Student: What is the starting design, and how does it sit?

The target, a bacterial nuclear transport factor 2 family protein: MTEDEARSFAADWIEAWNSHDLDRIMTHYAEDLVLVSPIAAQLLNDPAGIVRGKDSLREYFQKGLNAFPQLRFDLIEVMRGLSSIVLYYKNQKGTKSGEFMELNPQRKITRVVANYSA

The starting nanobody: QVQLQESGGGLVQAGGSLRLSCAVSGSVSGISRADWYRQAPGKQRELVASLYVYRPPEYADSVKGRFTITRDNAKNTVYLQMNSLKPEDTAVYYCHAKIFIESTSIRVYDYWGQGTQVTVSS

Structure prediction before any mutation:
Amino acid sequence: MTEDEARSFAADWIEAWNSHDLDRIMTHYAEDLVLVSPIAAQLLNDPAGIVRGKDSLREYFQKGLNAFPQLRFDLIEVMRGLSSIVLYYKNQKGTKSGEFMELNPQRKITRVVANYSA
Amino acid sequence: QVQLQESGGGLVQAGGSLRLSCAVSGSVSGISRADWYRQAPGKQRELVASLYVYRPPEYADSVKGRFTITRDNAKNTVYLQMNSLKPEDTAVYYCHAKIFIESTSIRVYDYWGQGTQVTVSS
């Protein structure tokens, strides 16, 4: 993934979330994605915090948008791996997130590991 | 310091073709997204086409199959190829872009062109 592709992907992902447009957010994800997040553990009352597949992900994201109607992300940095990126951003409350994303050749997210500051 | 300049508008017969250009000048680290909008007399401005770096372009339903958005990275220019033009395509067409200014920054800024008139006669 080139630097320009990574920057543009990250900027668009942030904008999709900031528009609260669930359909646009979901365009970034592969059908068989797996997401692990402390927020998923909290919102789904499941300590594993694992979400599998686009249908379950859509439901989880809808709960997130409903629970946080003022949700807004401010992108700080994008870091590149071979077939992965890490988005470093903060939310409307100042909480910082480090979000690992693995991408397939079609630039769809296949794996997410979400990490948050205190 | 970043400027967008549209060109290629004009008068064309129904069924004809035009190619709009949007030249991006100034200190640009990259173009994150480019869009074409249009505004017909008495109507709200509408999104026509969007060009992304990492995924396929998107089009308004009214222009799908007739319009194509592309870019030339060497010339830092975005194009809108408009085929099978109809009188209802008559509008002022605006270029819009989300642009990275600094190579070490991930912040994008919105820029607009001045617009170019397209008139399709029956």

Tutor: Structures and outcomes alike come from a prediction model, not from laboratory measurement. Numbering runs sequentially along each chain, without an antibody scheme.

The nanobody sits mainly against the target's first helix. In CDR2, its Val53 and Tyr54 cover the stretch from target Asp4 to Asp12. Its Arg33 and Lys98 form salt bridges with target Glu15, while CDR1 and CDR3 converge on target Arg7.

Student: What happens with p.Ser32Arg and p.Phe100Asp?

Tutor: Binder Ser32, in CDR1, grazes target Ser8 and Ala11, and Phe100, in CDR3, rests against target Arg7. The modelled interface deteriorates sharply, with no reliable placement. Arginine may crowd the helix, or aspartate may sacrifice useful ring packing.

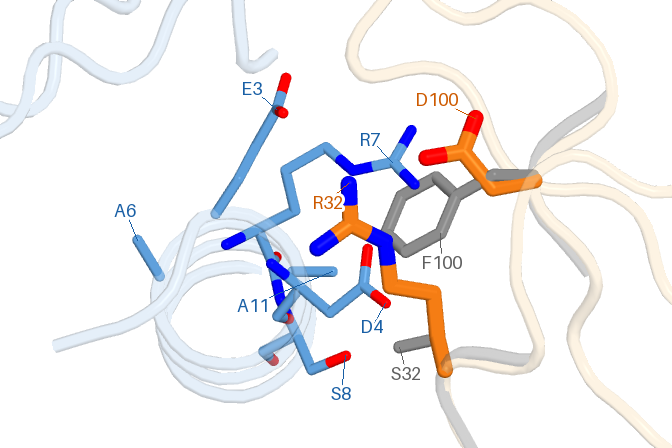
p.Ser32Arg and p.Phe100Asp overlaid on the earlier pose, with old side chains gray, new ones orange, and target residues, including Arg7, Ser8 and Ala11, blue. In every panel, a dashed line is a polar contact in that particular model; the discussion ignores those that don't recur across predictions.

Student: And p.Phe100Trp by itself?

Tutor: This enlarges the ring lying on target Arg7. By the model, the variant is about as likely to bind, so the start remains the incumbent, our best design so far. Tryptophan also reaches target Asp4 and Ser8, binder Ser32 gains a backbone hydrogen bond to target Ser8, and binder Val108 meets target Ala11. Binder Ser29 loses a hydrogen bond to target Arg7, perhaps offsetting those gains.

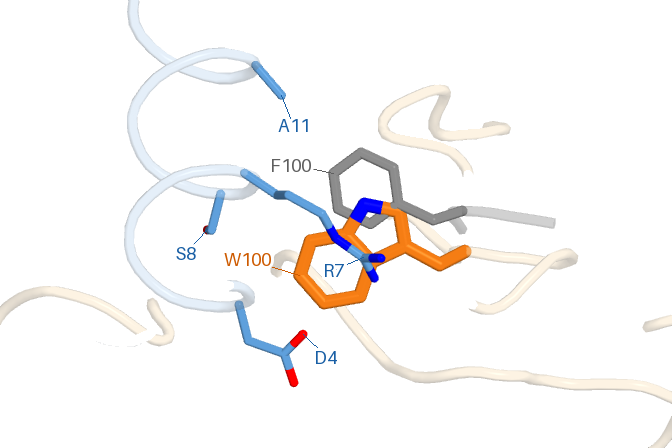
p.Phe100Trp beside target Asp4, Arg7, Ser8 and Ala11.

Student: What about p.Gly30Asp?

Tutor: This CDR1 glycine only brushes target Arg7. The variant is far less likely to bind, by the model, and has no dependable pose. Although aspartate could pair with arginine, the loop may need glycine's small size or backbone freedom.

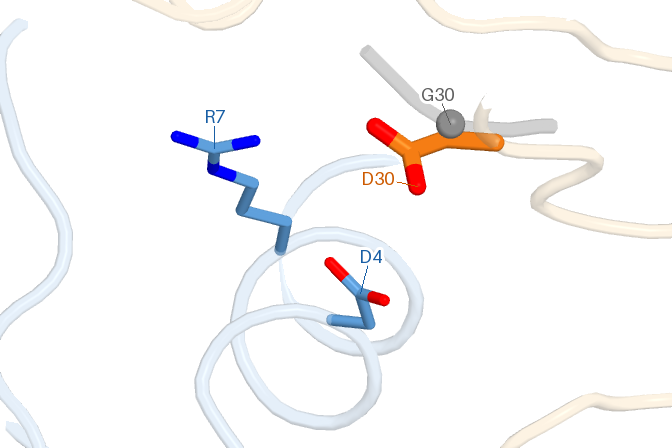
p.Gly30Asp near target Asp4 and Arg7.

Student: How do p.Val53Leu and p.Tyr54His fare?

Tutor: The valine lies against target Asp4, Glu5 and Ser8. The tyrosine contacts target Ser8 and Phe9 and hydrogen-bonds to Asp12. The modelled interface deteriorates greatly, leaving the pose uncertain. Leucine may be too bulky, or histidine too short to keep that bond.

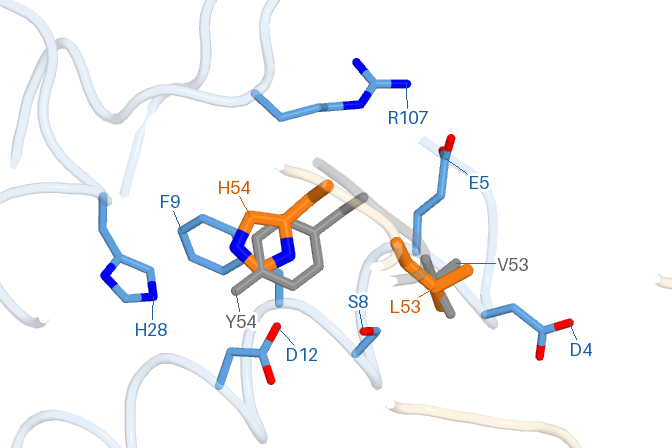
p.Val53Leu and p.Tyr54His with target Asp4, Glu5, Ser8, Phe9 and Asp12.

Student: What does the round with p.Tyr54Leu and p.Ser105Trp show?

Tutor: It replaces that same tyrosine and a CDR3 serine that has a backbone hydrogen bond with target Arg7. By the model, binding becomes much less likely, and no clear pose emerges. Leucine cannot hydrogen-bond to target Asp12 through its side chain, and tryptophan may crowd the loop; either could be responsible.

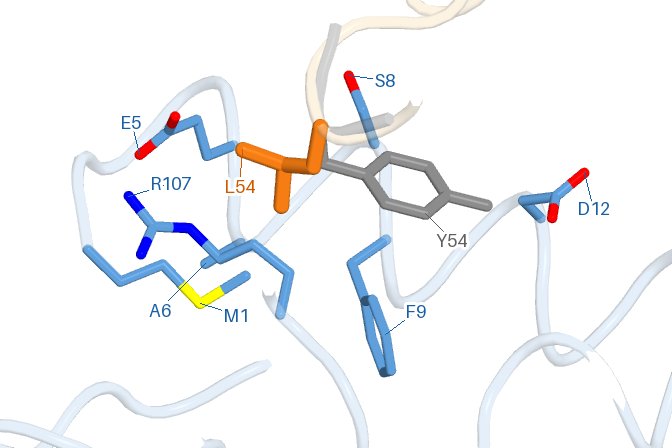
p.Tyr54Leu overlaid on the earlier pose, near target Ser8, Phe9 and Asp12.

Student: And p.Lys98Arg with p.Ile106Lys?

Tutor: In CDR3, Lys98 pairs with target Glu15, while Ile106 touches target Arg7 and the strand residues Leu75, Ile76 and Glu77. The modelled interface deteriorates severely, with no trustworthy contacts to read. Arginine preserves the charge at 98, so the new charge on a partly nonpolar patch at 106 is the likelier cause, though it isn't isolated.

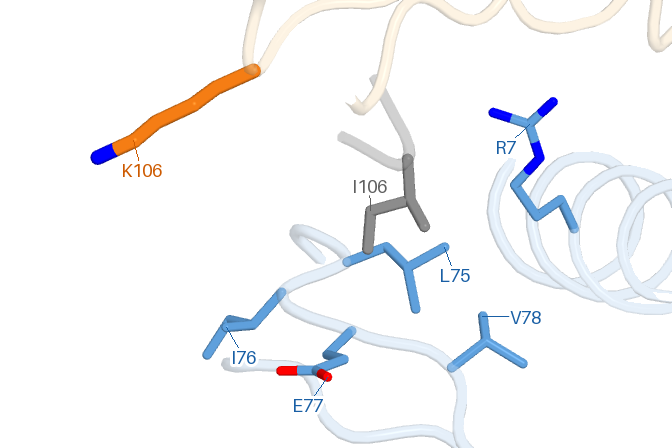
p.Ile106Lys overlaid on the earlier pose, by target Arg7, Leu75, Ile76 and Glu77.

Student: What does p.Ser105Thr do?

Tutor: It adds a methyl group to the serine whose backbone bonds with target Arg7. The modelled interface improves, and this becomes the incumbent. Yet threonine only skims that arginine, and binder Arg107 now approaches the like-charged target Arg72. The contacts don't explain the gain.

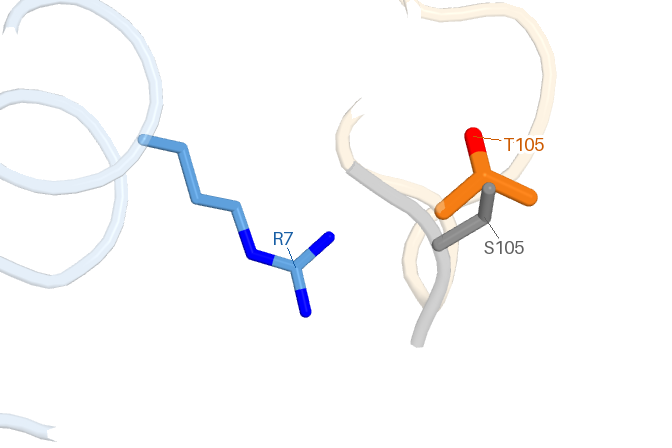
p.Ser105Thr beside target Arg7.

Student: With Thr105 carried forward, what about p.Tyr52Phe and p.Tyr54Asp?

Tutor: In the incumbent's CDR2, Tyr52 lightly touches target Asp12. Binder Tyr54 bonds to that aspartate and also lies against target Glu5, Ser8, Phe9 and Arg107. The variant is much less likely to bind, by the model, and cannot be placed reliably. Aspartate removes the ring and puts negative charge near two acidic target residues, which plausibly repel it.

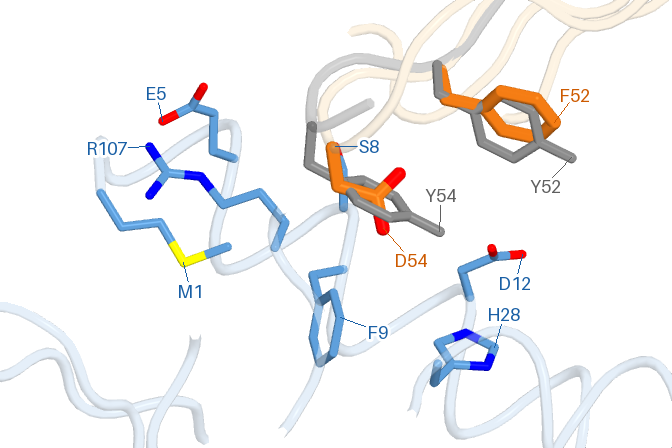
p.Tyr52Phe and p.Tyr54Asp overlaid on the earlier pose, near target Glu5, Phe9 and Asp12.

Student: How about p.Ser32Arg with p.Tyr54Thr?

Tutor: Binder Ser32 now hydrogen-bonds to target Ser8, and Tyr54 to target Asp12. The modelled interface deteriorates steeply, with no settled pose. Threonine probably cannot span the tyrosine's site, and arginine may not fit the serine's.

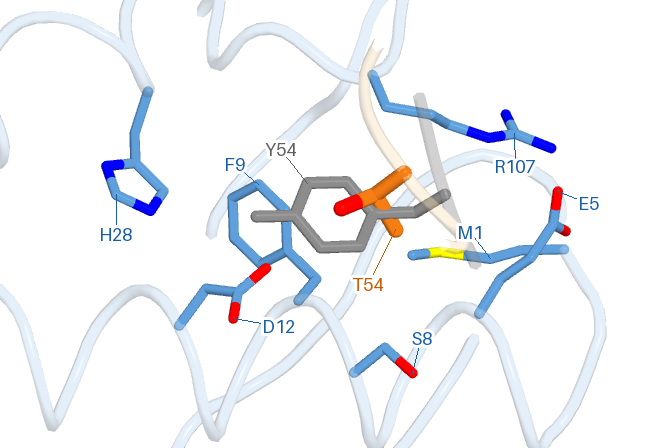
p.Tyr54Thr with target Glu5, Ser8, Phe9 and Asp12.

Student: What comes of p.Phe100Trp with p.Thr104His?

Tutor: Binder Phe100 leans on target Arg7, while Thr104, also in CDR3, has no consistent partner. This design is more likely to bind, by the model, and both substitutions are kept. Tryptophan spreads across target Asp4, Arg7 and Ser8, and histidine rests on target Glu3 and hydrogen-bonds to it.

Binder Ser32 gains a backbone bond to target Ser8. Binder Lys98 loses its packing on target Glu15, and binder Arg107 leaves target Arg72. Wider coverage of the helix may explain the gain, but this round cannot divide the credit.

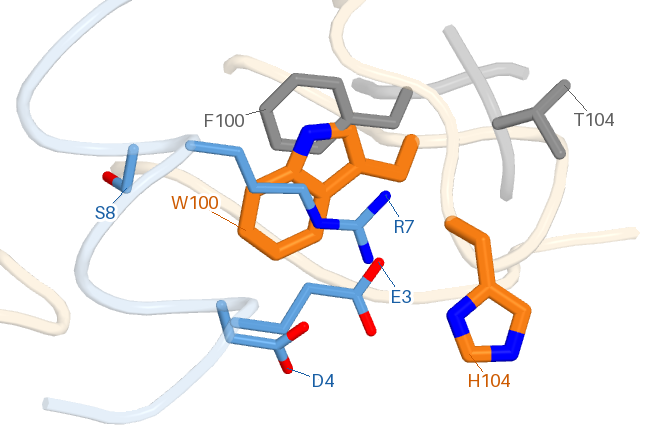
p.Phe100Trp and p.Thr104His beside target Glu3, Asp4, Arg7 and Ser8.

Student: And p.Arg33Pro with p.Tyr52Phe?

Tutor: Arg33, in CDR1, forms salt bridges with target Asp12 and Glu15, whereas binder Tyr52 just grazes that aspartate. The modelled interface deteriorates drastically, and the placement is unreliable. Proline removes the positive charge and constrains the backbone, making it the stronger suspect, although p.Tyr52Phe has not appeared alone.

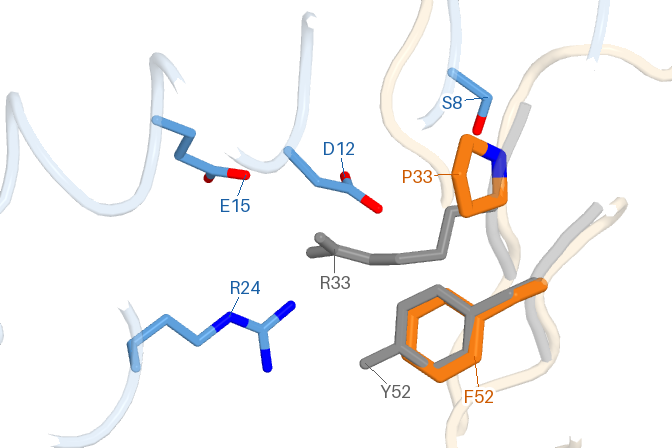
p.Arg33Pro and p.Tyr52Phe overlaid on the earlier pose, near target Asp12, Glu15 and Arg24.

Student: What about p.Trp100Glu?

Tutor: The tryptophan covers target Asp4, Arg7 and Ser8. By the model, the variant is far less likely to bind, with no credible pose. Any attraction to target Arg7 apparently cannot replace the ring's packing, and target Asp4 may repel the glutamate.

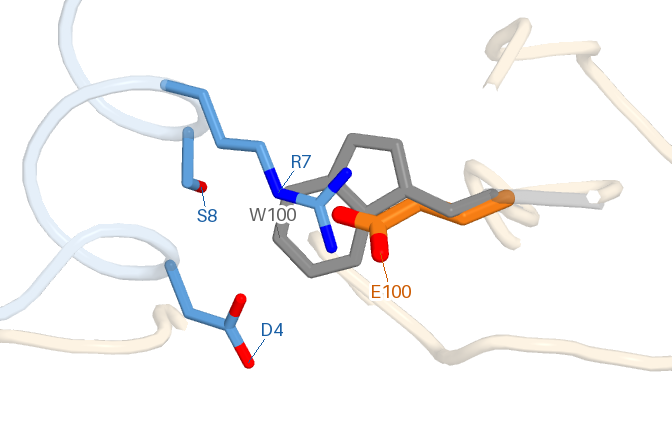
p.Trp100Glu overlaid on the earlier pose, by target Asp4, Arg7 and Ser8.

Student: How do p.Ser103Glu and p.Ile106Val fare?

Tutor: In CDR3, Ser103 brushes target Arg7, and Ile106 now sits on target Leu75 and Ile76. The modelled interface improves, so both substitutions join the incumbent. Glutamate still only brushes the arginine, without a salt bridge, and valine contacts target Leu75 and Glu77. Longer-range attraction or a neater fit on the strand might help, but the contacts don't settle it.

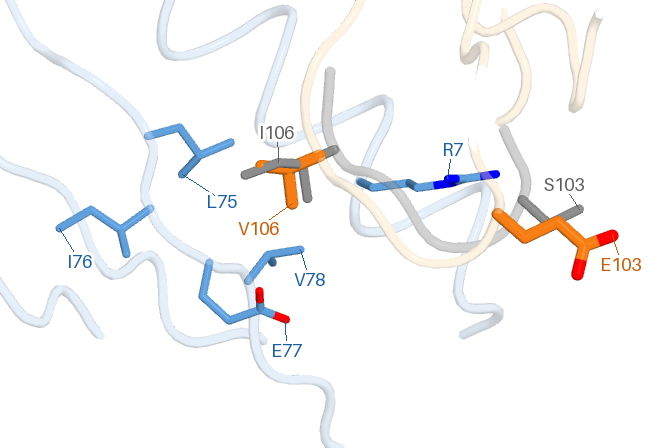
p.Ser103Glu and p.Ile106Val with target Arg7, Leu75, Ile76 and Glu77.

Student: What follows from p.Val53Ala and p.Tyr54Arg?

Tutor: The valine and tyrosine together cover target Asp4, Glu5, Ser8, Phe9, Asp12 and Arg107. Binding is much less likely, by the model, and the pose is unresolved. Alanine offers less packing surface, and arginine, despite the nearby acids, may fit poorly or be repelled by target Arg107.

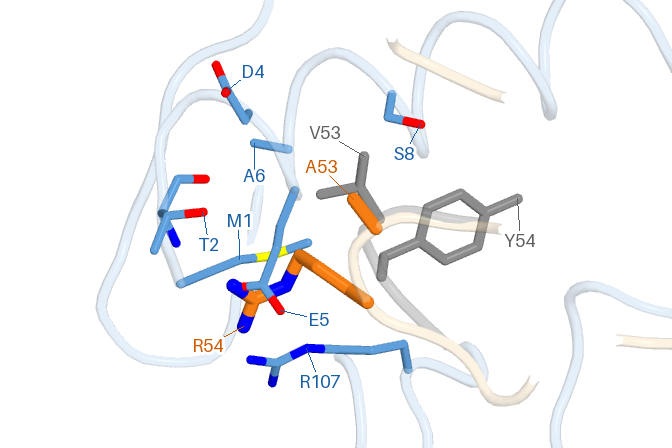
p.Val53Ala and p.Tyr54Arg overlaid on the earlier pose, near target Asp4, Glu5, Ser8 and Arg107.

Student: And p.Tyr54Arg paired with p.Trp100Asp?

Tutor: These replace the ring by target Phe9 and Asp12 and the ring over target Asp4 and Arg7. The modelled interface deteriorates heavily, leaving no convincing pose. Charges that look complementary seem a poor exchange for aromatic packing, though the two effects cannot be separated.

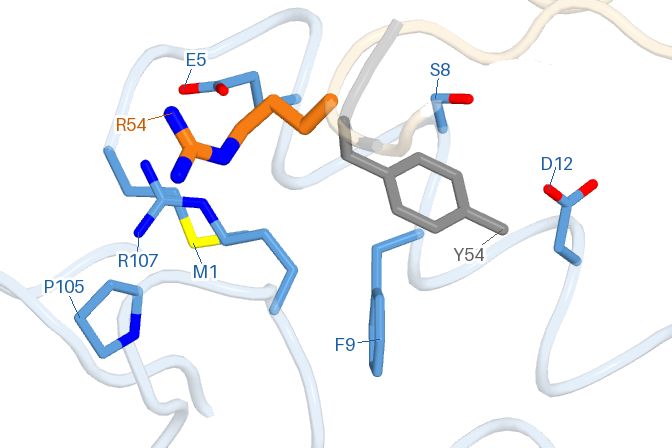
p.Tyr54Arg overlaid on the earlier pose, by target Glu5, Phe9, Asp12 and Arg107.

Student: What does p.Trp100Phe show?

Tutor: It restores the original ring where tryptophan spans target Asp4, Arg7 and Ser8. The variant is less likely to bind, by the model, so tryptophan stays. Phenylalanine contacts only the arginine, and binder Ser32 loses its backbone bond to target Ser8. Binder Ser29 and Tyr52 gain hydrogen bonds to target Arg7 and Arg24 respectively, while binder Arg55 nears the like-charged Arg24.

This isolates a benefit of tryptophan, probably its broader coverage. Since the two rings perform alike in the starting design, that benefit seems to depend on the surrounding loop.

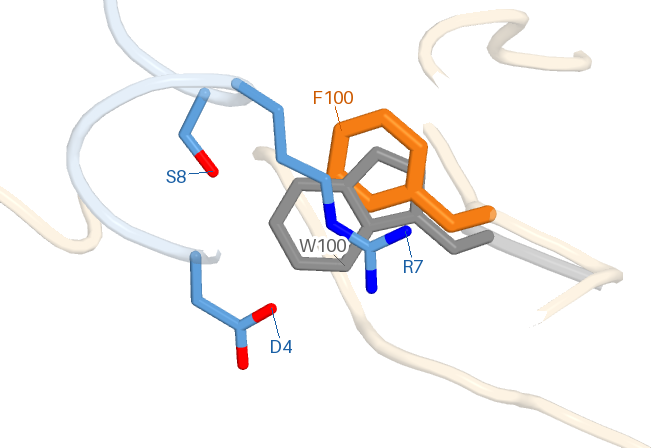
p.Trp100Phe beside target Asp4, Arg7 and Ser8.

Student: Which design is best overall?

Tutor: The one carrying p.Phe100Trp, p.Ser103Glu, p.Thr104His, p.Ser105Thr and p.Ile106Val, all in CDR3. By the model, it is far more likely to bind than the start, although confidence in its interface is moderate.

Its sequence: QVQLQESGGGLVQAGGSLRLSCAVSGSVSGISRADWYRQAPGKQRELVASLYVYRPPEYADSVKGRFTITRDNAKNTVYLQMNSLKPEDTAVYYCHAKIWIEEHTVRVYDYWGQGTQVTVSS

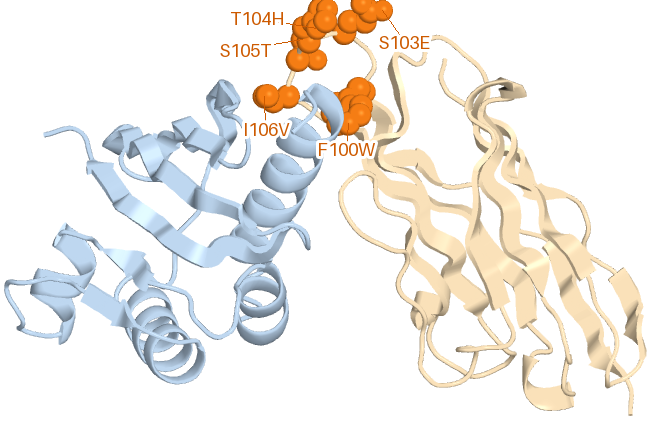
The whole final complex, with the target pale blue, the binder pale orange, and side chains that differ from the start as orange spheres.

Student: So what does this target want from a binder?

Tutor: The predictions favor two aromatic rings on its first helix: binder Trp100 across target Asp4, Arg7 and Ser8, and binder Tyr54 against target Phe9, bonded to Asp12, with the binder's compact Val53 alongside. Every replacement of Tyr54 fares badly, though always with a second substitution.

They also favor keeping positive side chains at binder 33 and 98, facing target Asp12 and Glu15, and a small polar Ser32 for target Ser8. In the best CDR3, His104 bonds to target Glu3, Thr105 makes a backbone bond with target Arg7, and nonpolar Val106 lies on the target's strand.

The clearest things to avoid are an acid at binder 100 and aspartate in place of Gly30. Paired substitutions also caution against arginine at 32, proline at 33, tryptophan at 105 and lysine at 106. On this charged surface, the predictions favor preserving close packing over trading it for a possible salt bridge.